The target is carbonic anhydrase from leotiomyceta.

Target sequence: MPKIFIDATVVRSCAGRITPQLENLMFLDHVLQISDVMIMHHTDCSAEIWKNDDVRRDLNQRAPEHNEKIEQLKLPGFDDLLQSVREDVQIVRDSPFIRKELADRTRGFVYDIKSGVVTPVE

Starting binder sequence: SVIRFPSARVVDDDGNERYVNSSLDDVYTEGNYLFIAFIIDADDVDEVGVRLLSDDDIKATAYIENGIYYLVFDLSKDGESLGFLSANRLQ

All structures, and the effects of all edits, are computed predictions rather than measurements.

Step 1 edits the binder at L71F, and the predicted verdict is reduced binding. Binder L71 sits in a strand and only grazes target I6 and A8. The variant cannot be placed on the target with confidence, so there are no new contacts to compare. The larger, rigid ring may not fit, but this is only an inference.

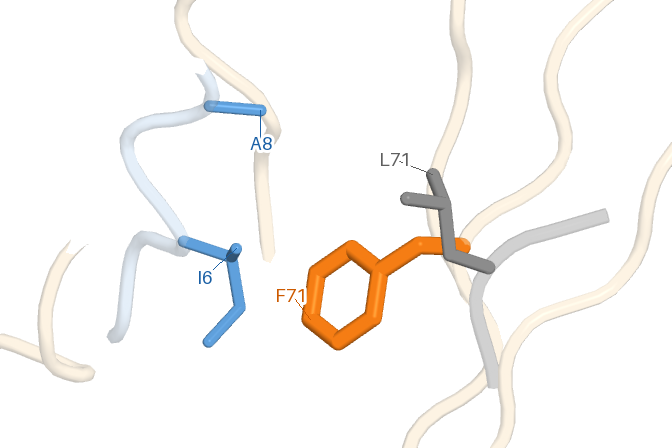
L71F beside target I6 and A8, with the old side chain gray, the new one orange and target residues blue. In every panel, a dashed line is a polar contact in that particular model; a bond that most other predictions lack is treated as absent in the text.

Step 2 tries G83A, and binding is expected to decrease relative to the best design so far. Binder G83 lies in a loop, just brushing target H42. The model gives no reliable placement for this variant either. Glycine can adopt backbone angles that are costly for alanine, and the loop may need them.

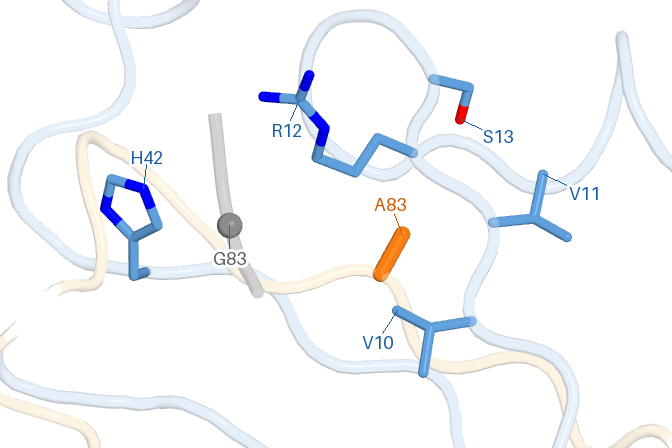
G83A laid onto the earlier design's pose, near target V10, V11, R12, S13 and H42.

In step 3, with P6L applied, the predicted hold on the target strengthens greatly. Binder P6, in the first strand, rests against target D7. Leucine instead packs against target A8, D36 and M38 and forms backbone hydrogen bonds with target S35 and D36. The pose shifts too: binder S1 gives up its backbone pairing with target M40, pairs with target S13 and lies against target A15 and H41.

Proline has no backbone NH to donate, so replacing it probably lets the strand pair in a better register, one residue along. P6L is carried forward.

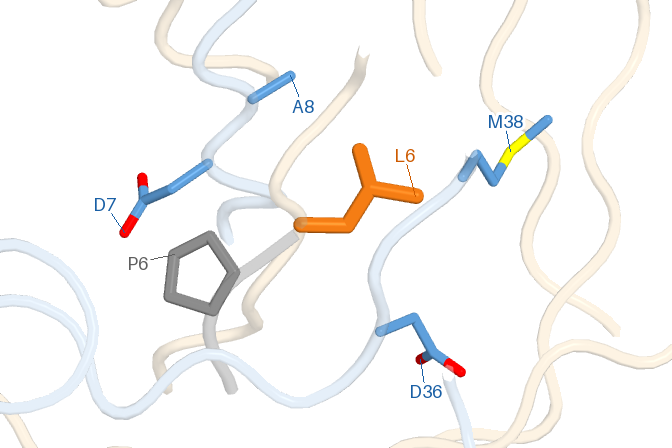
P6L with target D7, A8, D36 and M38, the old binder laid onto the new pose.

With V2L in place in step 4, the binder is predicted to bind the target worse. In the shifted strand, binder V2 pairs its backbone with target M40. Leucine loses that pairing and leans on target V10 and R12, while neighbouring binder S1 lets go of target H41 and H42. The longer side chain seems to unsettle the start of the strand.

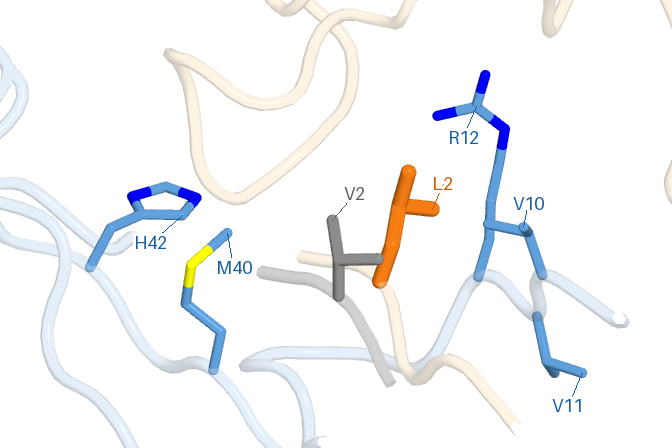
V2L among target V10, V11, R12, M40 and H42.

Step 5 makes R4I, and modelled binding improves. Binder R4 lies against target V10 and pairs its backbone with target M38. Isoleucine keeps both contacts and adds side-chain packing with target A8 and M38. This patch is nonpolar, so a branched hydrophobic residue that favors strands likely suits it better than a long, charged one. R4I joins P6L in the best design so far.

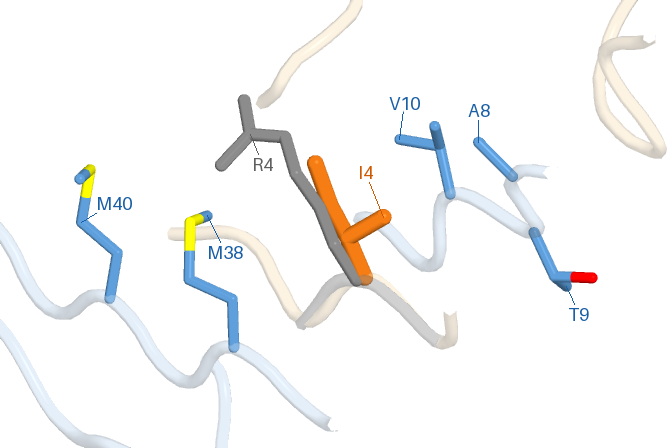
R4I among target A8, T9, V10, M38 and M40.

The predicted verdict on A87R, in step 6, is essentially unchanged binding. Binder A87, in a loop near the end of the chain, pairs its backbone with target D44 and touches target S46 and I49. Arginine keeps the D44 and I49 contacts and drops S46. Its charge finds no salt bridge, and the edit is not kept.

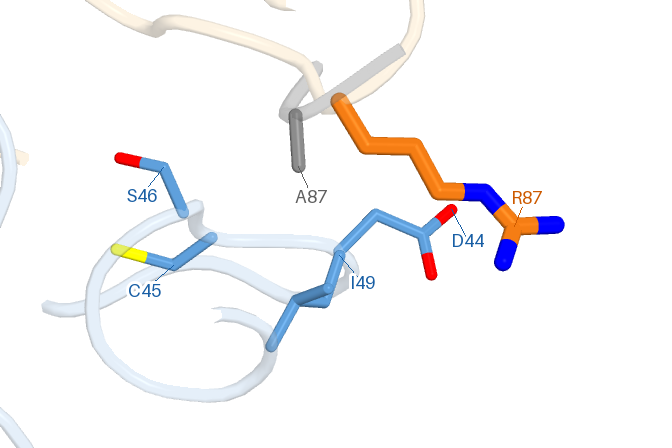
A87R near target D44, C45, S46 and I49.

Step 7 tries D13E, and binding is expected to stay level with the best design so far. Binder D13, in a loop, rests on target M1 and hydrogen bonds to its backbone. Glutamate does the same, so the tip of the target chain seems to accept either length of acid. Aspartate stays.

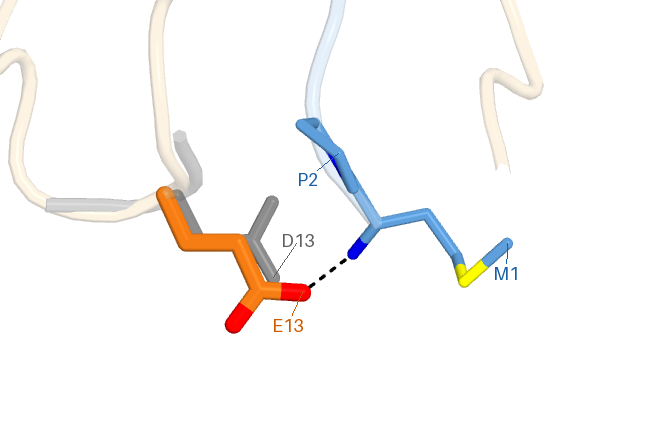
D13E beside target M1 and P2.

When A87S is applied in step 8, computed binding remains about the same. Serine has no lasting contact with the target, whereas binder A87 reaches target D44, S46 and I49. Those contacts appear to contribute little, and the edit is set aside.

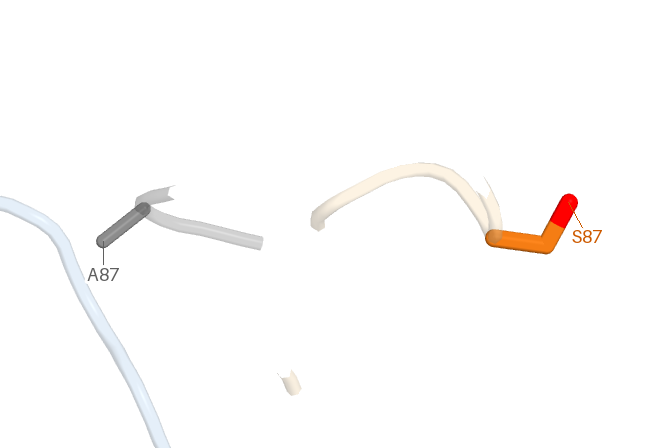
A87S, the old binder laid onto the new pose, with no target residue close enough to draw.

With R51E in step 9, the binder is predicted to bind about as well as before. Binder R51, in a strand, pairs its backbone with target I6 and A8, packs against target D7 and forms a salt bridge with it. Glutamate loses the salt bridge but keeps the rest. Tolerance of a charge reversal suggests that the backbone matters more here, although a new salt bridge between binder D55 and target R12 may compensate. Arginine is retained.

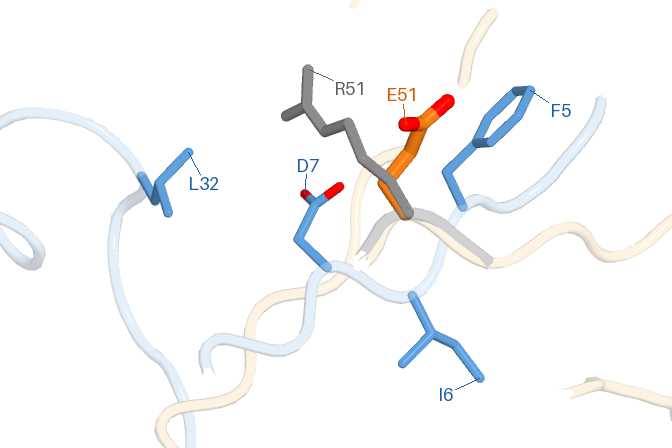
R51E near target F5, I6, D7 and L32.

Step 10 makes V48T, and modelled binding worsens. Binder V48, in the same strand as binder R51, packs against target I4 and I6. Threonine has nearly the same shape but swaps a methyl for a hydroxyl, and it trades that packing for a hydrogen bond to the backbone of target I4. The polar bond apparently does not repay the lost hydrophobic contact.

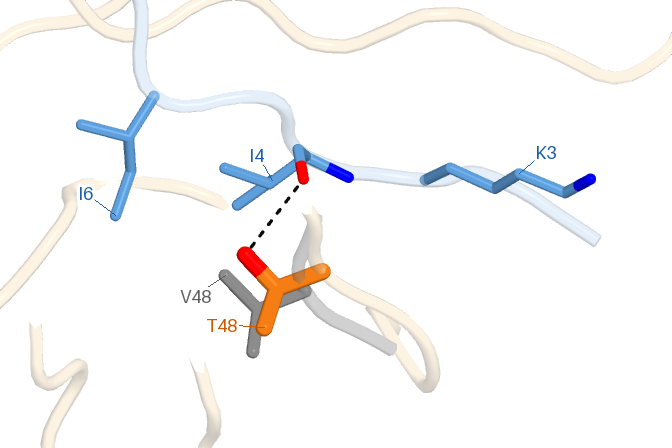
V48T beside target K3, I4 and I6.

For L85I, in step 11, the predicted verdict is no real change in binding. Binder L85 sits in a loop at the fringe of the interface, making only glancing contact with target H42, D44 and I113. Isoleucine is just as loosely engaged, which may be why moving the branch point matters little. Leucine stays.

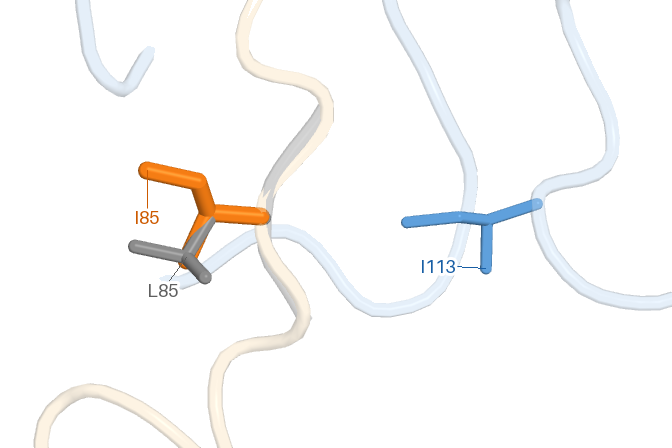
L85I near target I113.

Step 12 tries V2M, and binding is expected to fall below that of the best design so far. Methionine preserves the backbone pairing of binder V2 with target M40, so loss of that pairing cannot account for both edits at this position. Farther away, binder S22 loses a hydrogen bond to target R105, and binder L24 comes off target D36. Leucine and methionine are both longer than valine and lack its beta branch, which suggests a preference for a compact strand former, though the local contacts do not show why.

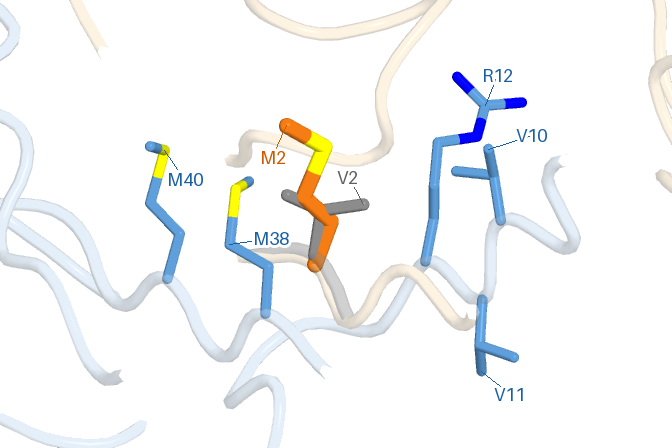
V2M among target V10, V11, R12, M38 and M40.

When Y69L is applied in step 13, computed binding persists at about the same level. Binder Y69, in a strand, lies against target I4, and leucine touches target I6 instead. One hydrophobic contact replaces another, so the aromatic ring seems dispensable. The edit is not carried forward.

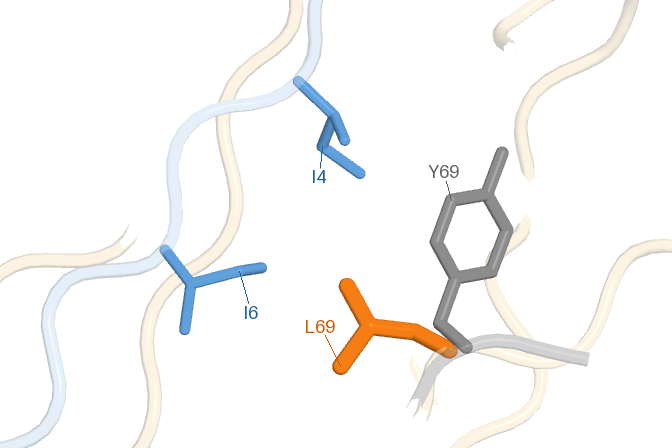
Y69L beside target I4 and I6.

With S7E in step 14, the binder is predicted to bind less well. Binder S7, in the first strand, pairs its backbone with target D7, hydrogen bonds to that residue and to the backbone of target L32, and touches target I34. Glutamate keeps the backbone pairing and packs more widely, but loses the serine's side-chain hydrogen bonds and brings a negative charge close to target D7. Repulsion and the missing bonds probably outweigh the extra packing.

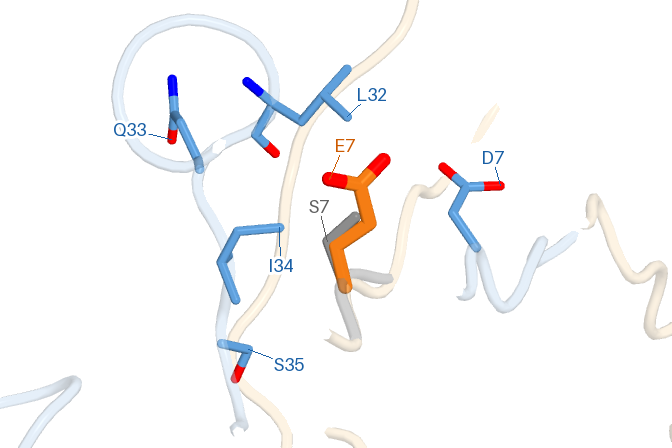
S7E among target D7, L32, Q33, I34 and S35.

Step 15 makes A87P, and modelled binding holds about steady. Like serine, proline gives up the contacts of binder A87 with target D44, S46 and I49 and forms no stable replacement. Arginine, serine and proline all fare much like alanine, which marks this position as permissive. Alanine remains.

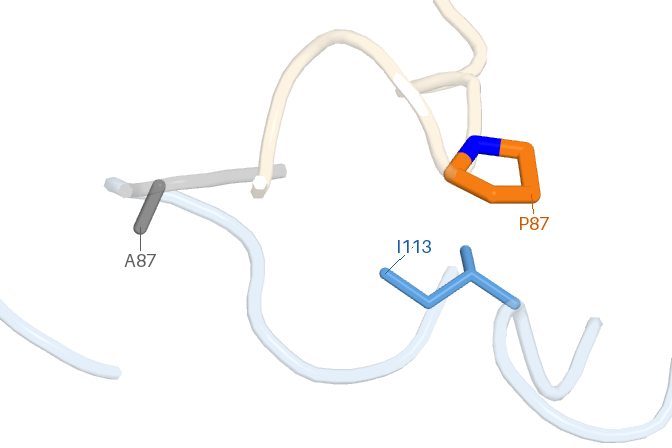
A87P near target I113, the old binder laid onto the new pose.

The predicted verdict on I58L, in step 16, is roughly unchanged binding. Binder I58, in a loop, only skims target V10, while leucine settles against it. The closer contact seems too small a gain to matter, and the edit is not kept.

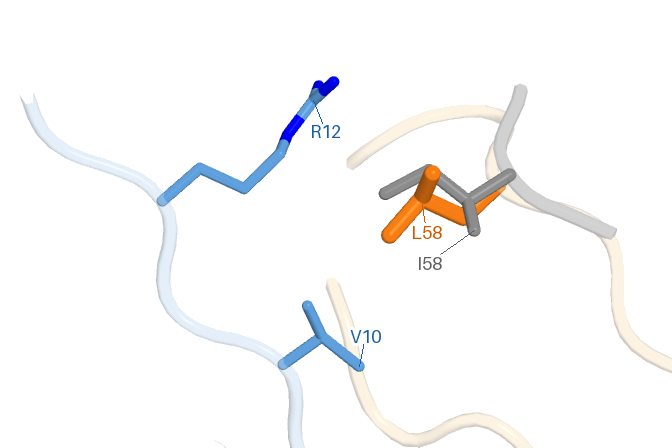
I58L beside target V10 and R12.

Step 17 tries L24I, and binding is expected to increase relative to the best design so far. Binder L24, in a strand, makes a backbone hydrogen bond to target D36 and packs against target D36, M38 and R107. Isoleucine keeps the D36 and M38 contacts and replaces the packing on R107 with a backbone hydrogen bond. Its beta branch may hold the strand in a better shape for that bond.

Elsewhere, binder D55 and D57 gain salt bridges with target R12, and binder I58 packs against it. The D55 bridge also appears in variants with no predicted gain, so it is unlikely to be the whole explanation. L24I is kept.

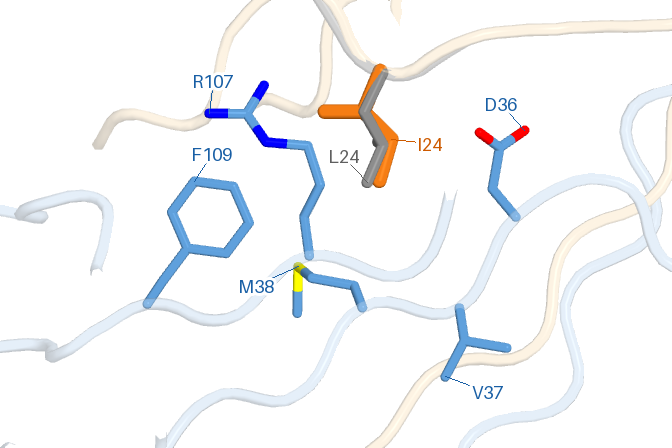
L24I among target D36, V37, M38, R107 and F109.

The best design overall is R4I+P6L+L24I. Its interface is modelled with confidence, and it is predicted to bind far better than the starting binder.

Final binder sequence: SVIIFLSARVVDDDGNERYVNSSIDDVYTEGNYLFIAFIIDADDVDEVGVRLLSDDDIKATAYIENGIYYLVFDLSKDGESLGFLSANRLQ

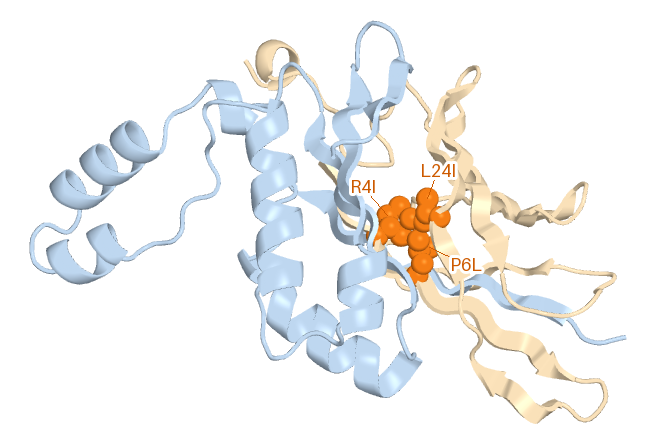
The final complex, with the target pale blue, the binder pale orange and side chains that differ from the start as orange spheres.

Against this target, the predictions favor a binder built around strand pairing. The binder's first strand runs between two target segments, with binder positions 2, 4 and 6 bonding to target M40, M38 and S35/D36, and positions 1, 3, 5 and 7 bonding to target S13, V11, T9 and D7. Binder E47, G49, R51 and L53 pair with the other edge of the target's opening strand, at target I4, I6 and A8.

On that framework, the predictions favor hydrophobic side chains facing the target's nonpolar strand residues: isoleucine at binder 4 for target V10 and M38, leucine at binder 6 for target A8, isoleucine at binder 24 for target M38, and valine at binder 48 for target I4 and I6. They favor keeping a compact valine at binder 2, a small hydrogen-bonding serine at 7, leucine at 71 and glycine at 83. Binder positions 13, 51, 58, 69, 85 and 87 tolerate the substitutions tried, without a predicted gain.

The predictions argue against proline at binder 6, arginine at 4, longer side chains at 2, an acid at 7 next to target D7, a polar group at 48, and added bulk at 71 or 83.